The target is a pectinesterase inhibitor domain-containing protein from Quercus.

Target sequence: MAFKDYTSFSYVILATAVILFAGPAHARICDNAPNKLVCESVVNHRTDPRDGEVASMHKLVAETKTGKVVARKFDKSLGIVQCINEFNGAIEDAKNALKSLSNNDLSALKNFITAARHNFDICNKGFQGYNETNPITKTTKHLDDIASVGFYLADLIKL

Starting minibinder sequence: DLIEILLLILQLIREAKRAEFYRALPARSNGGGGSNDDLFARYRAIDRDYERDMQALRRLVREAQ

A model of the two together, with the target as the first chain:
């Protein structure tokens, strides 16, 4: 076995360098994400930012629906009523973001994600404005983190 | 209760105006001048008006307490 000549050694060095620089692609698309842990959870080994974006918006829909279930477990209040409506709006925004992406309209995609984030902000402000303790602060934070990842991924998409 | 009804009315008005914005969105050219910027400026104005009215409602609730 003659793997010691310069030609074989150079090939091994080049192949090793390519493998090292290639790295796990899913880790690289989340390298600059606003919340790397949430980004990695949403992206789930996907390497294409467009596929990650689709996943992030589906995750946002599903988790916001769960957030409505969580909110309904608390006693009815003006803050809770308002947040359930804001979550309905955020679900519609995430679905419209998916539609915008399918039309290759990245500007509209980002605007609908921003609208979803604004709904979560209005939900939180509702409790403050009604002089209520916010029982779902962790829920709205998590939903906003998912939306922020979706906004980040939009900037990685090449048309 | 009147305050809850006002809350739901304001939310319905916002959703109706957002639906109008969404219907206009597919008709826009992606390469055009400021038309997309003008459209999303109207979208942001819908939310600004909604927040103003919601703040007024929240102030009314706070003052009644």
């Amino acid at each position: 076995m003659a793997f010691k000549d310069y030609t074989s050694f150079s090939y091994v060095i080049l192949a090793t360098a390519v493998i090292l620089f290639a790295g796990p692609a899913h880790a690289r698309i989340c390298d600059n994400a606003p919340n790397k842990l949430v980004c990695e959870s949403v992206v789930n080994h996907r390497t294409d930012p467009r596929d990650g974006e689709v996943a992030s918006m589906h995750k946002l829909v599903a988790e916001t629906k769960t957030g409505k279930v969580v909110a309904r477990k608390f006693d009815k209040s003006l803050g809770i009523v308002q947040c359930i409506n804001e979550f309905n709006g955020a679900i519609e925004d995430a679905k419209n973001a998916l539609k915008s992406l399918s039309n290759n309209d990245l500007s509209a995609l980002k605007n609908f994600i921003t609208a979803a984030r604004h709904n979560f902000d209005i939900c939180n402000k509702g409790f403050q404005g009604y002089n209520e303790t916010n029982p779902i602060t962790k829920t709205t934070k998590h939903l906003d983190d998912i939306a922020s990842v979706g906004f980040y991924l939009a900037d990685l998409i090449k048309l | 209760d009147l305050i809850e009804i006002l809350l739901l009315i304001l939310q319905l008005i916002r959703e109706a105006k957002r639906a109008e914005f969404y219907r206009a969105l597919p008709a826009r050219s992606n390469g055009g001048g400021g038309s997309n910027d003008d459209l999303f400026a109207r979208y942001r104005a819908i939310d600004r008006d909604y927040e103003r009215d919601m703040q007024a409602l929240r102030r009314l609730v706070r003052e009644a307490q």

All structures and effects on binding described here come from computation, not from experiment.

## Variant 1: P26A

The binder's Pro26, in helix 1, has no steady contact with the target. With alanine there, predicted binding is stronger, and this variant becomes the parent. Ala26 makes no steady contact either, but binder Arg44 gains a hydrogen bond to target Asn111. The benefit may be indirect, since alanine suits a helix better than proline.

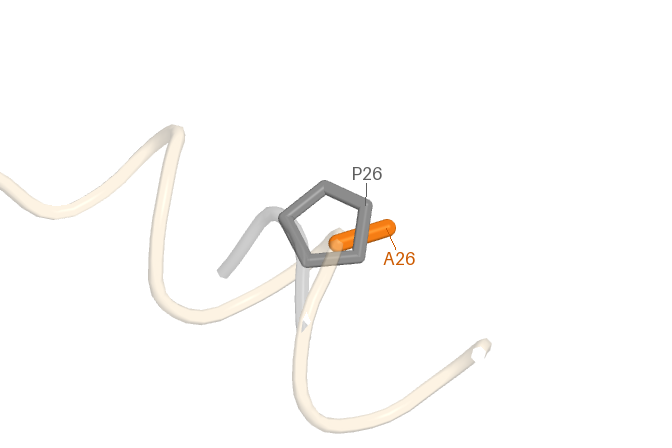
P26A, with no target residue near enough to draw; close-ups show old side chains in gray, new ones in orange and target residues in blue. Here and below, any dashes link polar atoms that lie close in one sampled model; the text goes by what most predictions agree on, which may be fewer bonds.

## Variant 2: R14F

Arg14, in binder helix 1, forms a salt bridge with target Glu86 and a hydrogen bond to Asn119. Phenylalanine is predicted to be strongly deleterious, and the complex can no longer be modelled reliably. The likely cause is that its nonpolar ring can supply neither interaction.

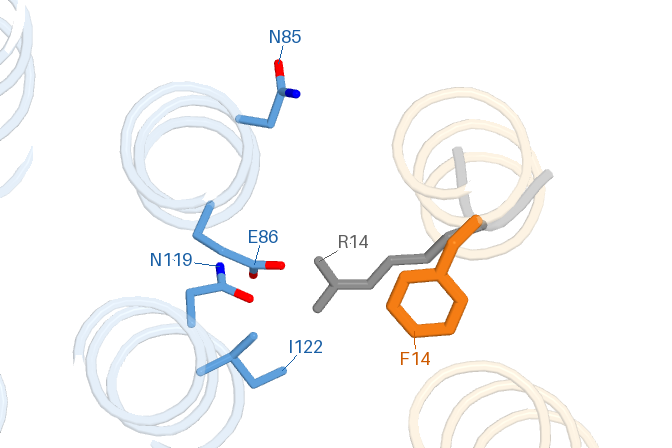
R14F near target Asn85, Glu86, Asn119 and Ile122.

## Variant 3: F21K/V61I

Binder Phe21, in helix 1, rests against target Phe112, while Val61, in helix 2, meets target Tyr130. Predicted binding is much weaker, with no dependable placement of the binder. Trading an aromatic contact for a charge seems the more disruptive change, but neither mutation is tested alone.

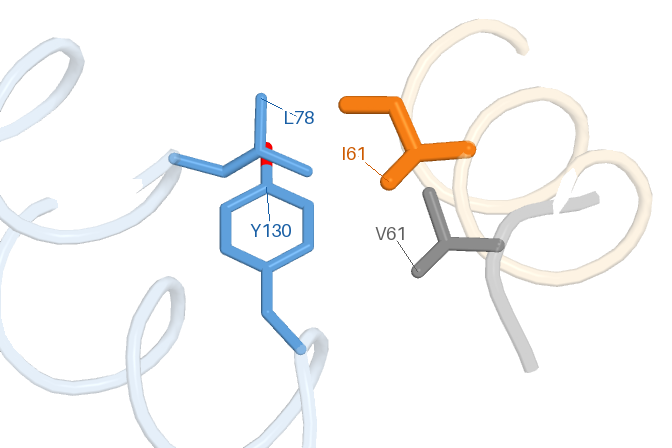
V61I, overlaid on the parent's pose, near target Leu78 and Tyr130.

## Variant 4: Y43I

In binder helix 2, Tyr43 hydrogen-bonds to target Asp93 and lies against Ala115. Isoleucine makes predicted binding much weaker and leaves the pose uncertain. A short, branched side chain probably cannot fill the ring's space, and it has no hydroxyl for Asp93.

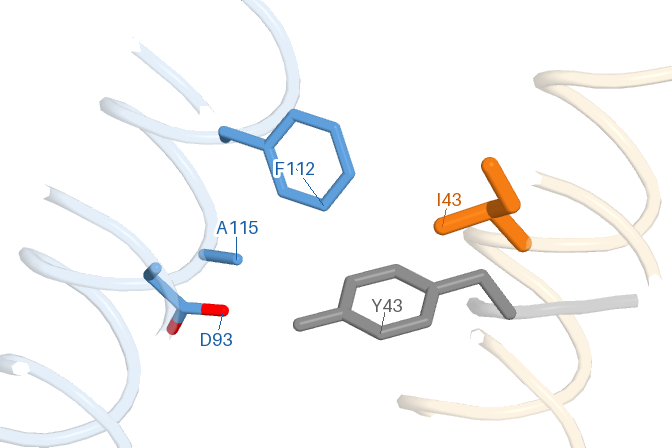
Y43I near target Asp93, Phe112 and Ala115.

## Variant 5: Q11D

Gln11 of binder helix 1 contacts target Asn85. The mutation is predicted to be deleterious. Asp11 keeps that contact but brings a negative charge close to target Glu86, so repulsion is a plausible explanation.

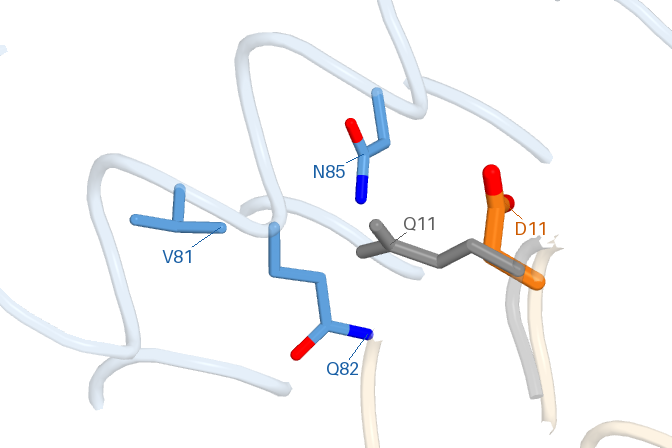
Q11D near target Val81, Gln82 and Asn85.

## Variant 6: E4R

Near the start of helix 1, binder Glu4 forms a salt bridge with target Lys76. Reversing the charge is predicted to be neutral, and the parent is kept. Arg4 instead hydrogen-bonds to the Lys76 backbone, suggesting that the salt bridge is replaceable.

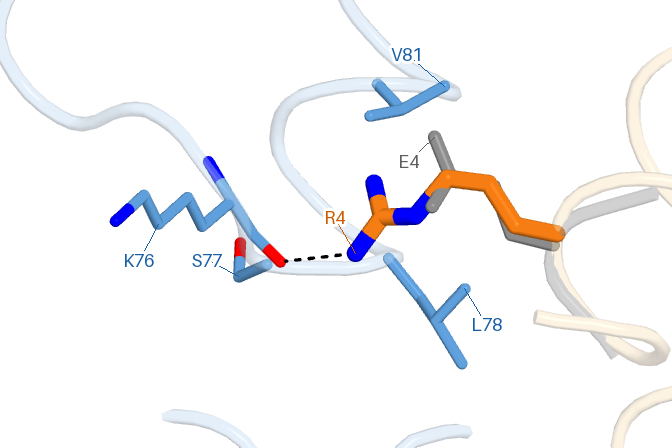
E4R near target Lys76, Ser77, Leu78 and Val81.

## Variant 7: R14K

Lysine preserves the charge of binder Arg14, which links target Glu86 and Asn119. Predicted binding is much weaker. Lys14 retains the salt bridge but loses the hydrogen bond to Asn119. Taken with R14F, this suggests that the site needs arginine's broad guanidinium group, which can engage both partners at once.

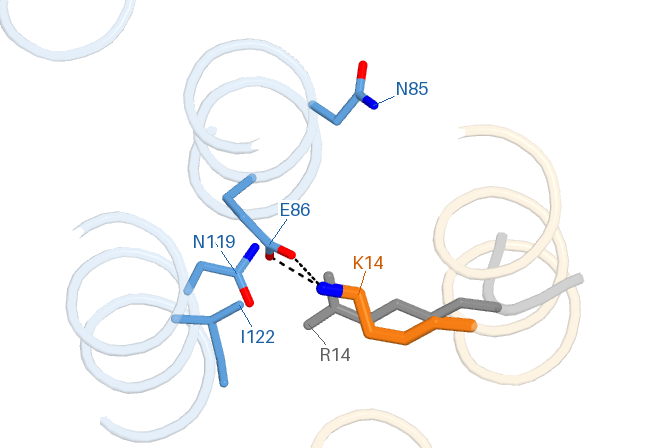
R14K near target Asn85, Glu86, Asn119 and Ile122.

## Variant 8: R58Q

Arg58, in binder helix 2, lies along target Lys125, Gly129 and Tyr130. With glutamine, predicted binding is much stronger, making this the new parent. Gln58 keeps the Gly129 and Tyr130 contacts, binder Met54 now reaches target Gln82, and binder Arg62 hydrogen-bonds to the Gly129 backbone. Removing a positive charge beside Lys125 may let this end of the helix settle more closely.

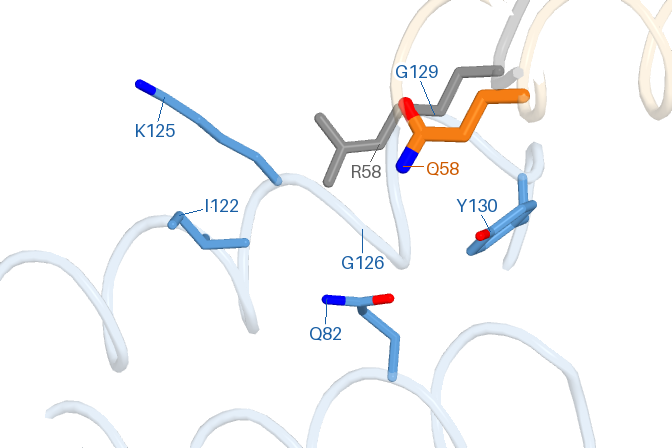
R58Q near target Gln82, Ile122, Lys125, Gly126, Gly129 and Tyr130.

## Variant 9: L25R

Binder Leu25, in helix 1, sits against target Phe112. Arginine is predicted to be strongly deleterious. It forms a salt bridge with target Asp105 but gives up the Phe112 contact, and the new charge pair apparently cannot repay the lost hydrophobic packing.

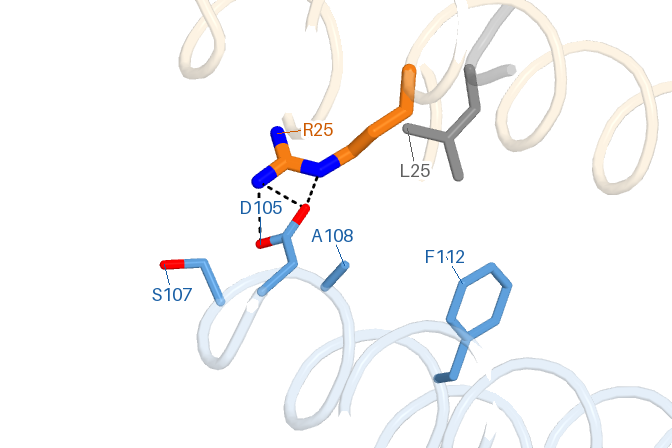
L25R near target Asp105, Ser107, Ala108 and Phe112.

## Variant 10: F40M

Phe40, in binder helix 2, covers target Ala108, Asn111 and Phe112. Methionine gives weaker predicted binding. Met40 misses Ala108, and binder Asp47 loses its hydrogen bond to target His118, although binder Asn36 gains one to target Asp105. A flexible chain may fit this patch less well than a flat ring.

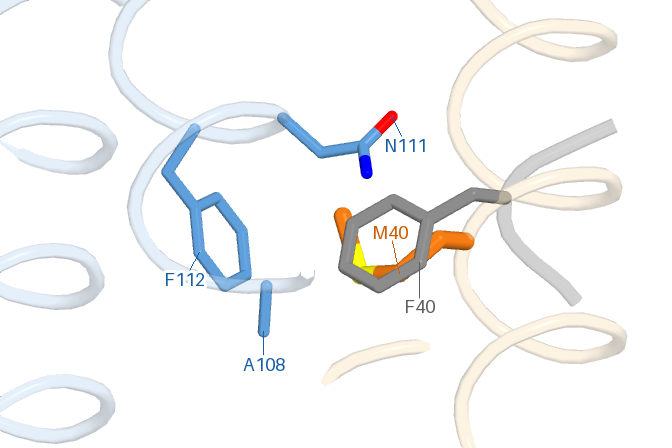
F40M near target Ala108, Asn111 and Phe112.

## Variant 11: E4L/Q58F

Binder Glu4 pairs with target Lys76, and binder Gln58 touches target Gly129 and Tyr130. Together the mutations are predicted to be beneficial, and both pass into the new parent.

Leu4 nestles against target Leu78 and Val81, while Phe58 spreads over Gly126, Gly129 and Tyr130, where the glycines leave room for a ring. Binder Leu57 also reaches Tyr130. Added hydrophobic contact seems to outweigh the loss of the salt bridge and of hydrogen bonds from binder Tyr50 and Arg62, though neither mutation can be credited separately.

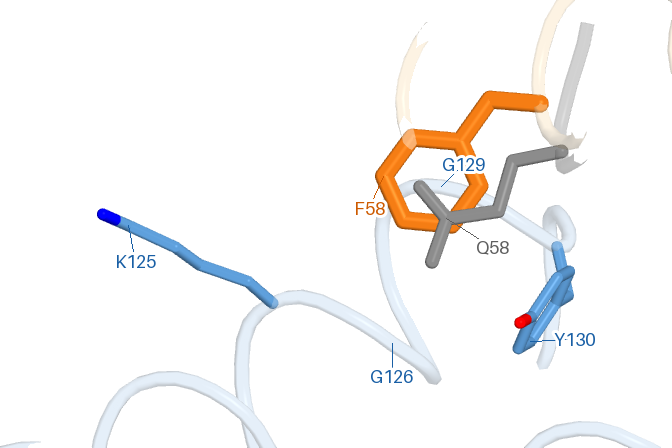
Q58F near target Lys125, Gly126, Gly129 and Tyr130.

## Variant 12: S29K

Ser29 lies in the loop between the binder's helices, without a steady target contact. Lysine leaves predicted binding about the same and is not retained. It finds no lasting partner either, and a new hydrogen bond from binder Glu15 to target Asn85 brings no evident gain.

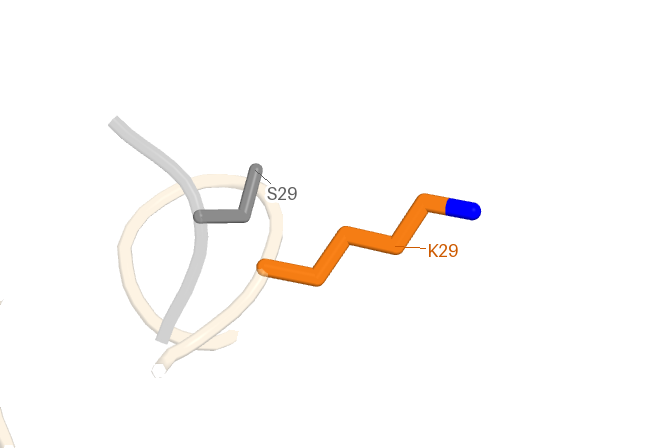
S29K, with no target residue near enough to draw.

## Variant 13: F40M/Y43F

Binder Phe40 contacts target Ala108, Asn111 and Phe112, and binder Tyr43 touches Phe112 and Ala115 while hydrogen-bonding to Asp93. Predicted binding is weaker for the pair. Both replacements keep the packing contacts, but the Asp93 bond disappears and binder Asp47 parts from target His118. Because F40M alone is already predicted to be deleterious, the value of the Tyr43 hydroxyl remains unclear.

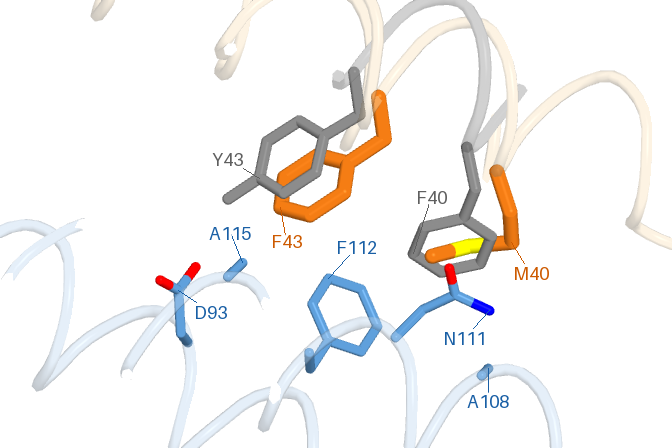
F40M/Y43F near target Asp93, Ala108, Asn111, Phe112 and Ala115.

## Variant 14: Y22Q/F40H

Tyr22, in binder helix 1, leans on target Asn96 and Phe112, and binder Phe40 also borders Phe112, along with Ala108 and Asn111. The combination is predicted to be strongly deleterious. Gln22 hydrogen-bonds to target Glu92 and Asn96 but leaves Phe112, His40 loses Asn111, and binder Asp47 again separates from target His118. Making the surroundings of Phe112 more polar is a likely cause, with each mutation's share unknown.

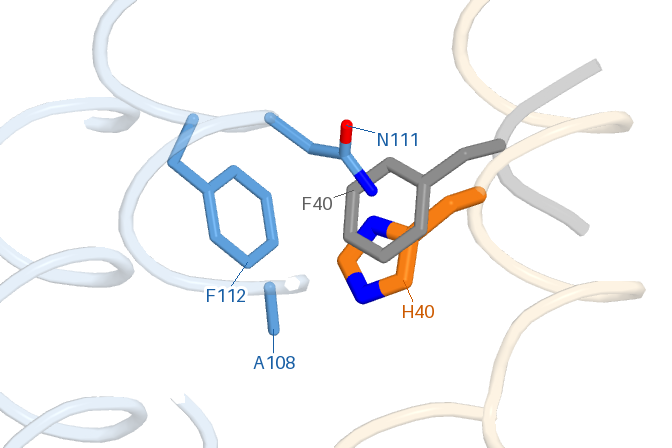
F40H near target Ala108, Asn111 and Phe112.

## Variant 15: Y22F/S29K

Binder Tyr22 contacts target Asn96 and Phe112, whereas Ser29 in the loop has no steady partner. Predicted binding is essentially unchanged, so the parent stays. Phe22 keeps both contacts and adds target Glu92, while Lys29 only grazes target Asn103. The ring seems sufficient at position 22.

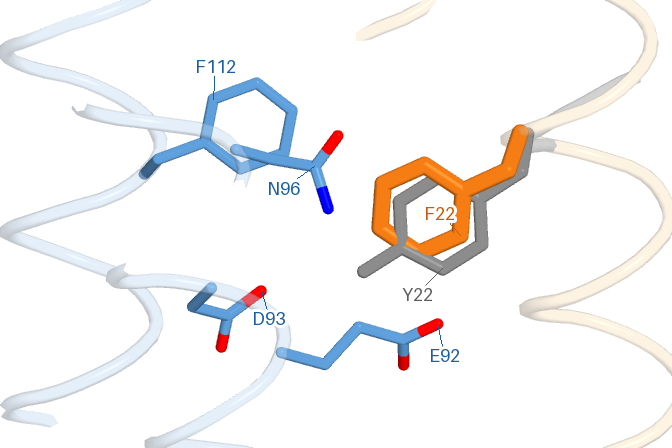
Y22F near target Glu92, Asp93, Asn96 and Phe112.

## Variant 16: Q11H

Histidine replaces binder Gln11 beside target Asn85. This is predicted to be neutral and is not carried forward. His11 maintains the contact and, being mostly uncharged, presumably avoids the repulsion that aspartate meets near target Glu86.

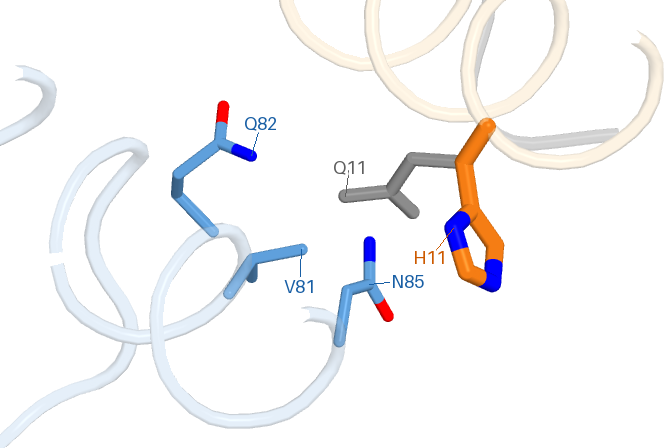
Q11H near target Val81, Gln82 and Asn85.

## Variant 17: F40M

This mutation is now made alone in the parent carrying Leu4 and Phe58, where binder Phe40 still covers target Ala108, Asn111 and Phe112. Predicted binding is again weaker. Met40 keeps all three contacts this time, so the earlier loss of Ala108 cannot be the general explanation. More distant contacts do lapse, from binder Glu51 to target Ile122 and binder Met54 to target Gln82. The ring may simply seat the helix better.

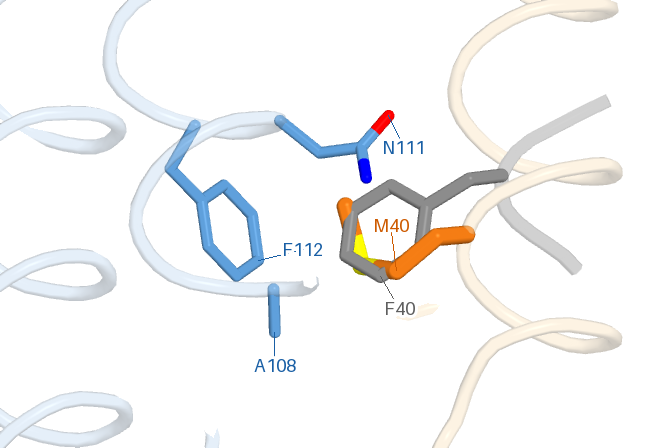
F40M in the later parent, near target Ala108, Asn111 and Phe112.

## Variant 18: Y22F

On its own, this mutation removes just the hydroxyl of binder Tyr22, which adjoins target Asn96 and Phe112. It is predicted to be neutral, and tyrosine is retained. Phe22 again holds both contacts and reaches target Glu92, supporting the inference that the hydroxyl is dispensable.

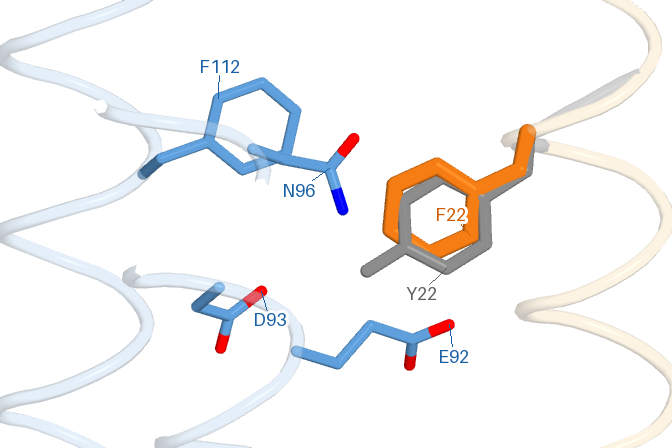
Y22F alone, near target Glu92, Asp93, Asn96 and Phe112.

## What the predictions favor

The best design is variant 11, which differs from the start by E4L/P26A/R58F. Its predicted binding is much stronger than the starting design's, and its interface is modelled with confidence.

Final sequence: DLILILLLILQLIREAKRAEFYRALAARSNGGGGSNDDLFARYRAIDRDYERDMQALFRLVREAQ

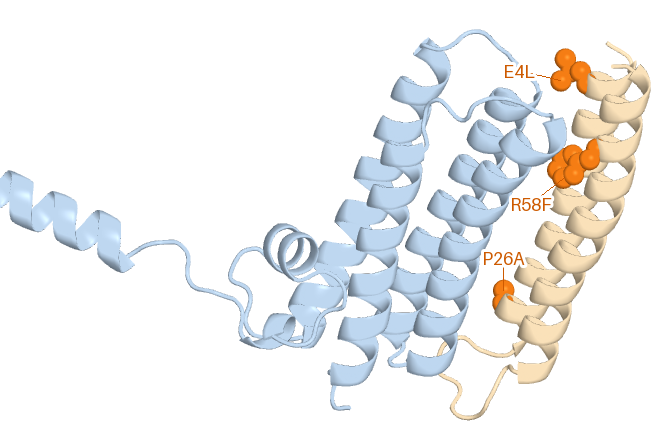
The final complex, with the target in pale blue, the binder in pale orange and side chains that differ from the start as orange spheres.

The predictions favor hydrophobic side chains around target Phe112: leucine at binder position 25, phenylalanine at 40, and an aromatic ring at 22 and 43. Binder Phe21 belongs to this cluster too, though it is never changed alone. In the middle of the interface, they favor arginine at 14 to join target Glu86 and Asn119, and glutamine or histidine at 11. The model also places binder Arg18 against target Asp93, and binder Asp47 and Glu51 against target His118, all untested by mutation.

At the far end, an uncharged residue is favored at binder position 58, over target Gly129 and Tyr130. The best combination has phenylalanine there and leucine at 4, against target Leu78 and Val81. Away from the interface, alanine is preferred to proline at 26.

The changes to avoid are aspartate near target Glu86, arginine beside target Lys125 at position 58, lysine or phenylalanine in place of binder Arg14, non-aromatic replacements at 40 or 43, and trading hydrophobic contact with target Phe112 for polar bonds.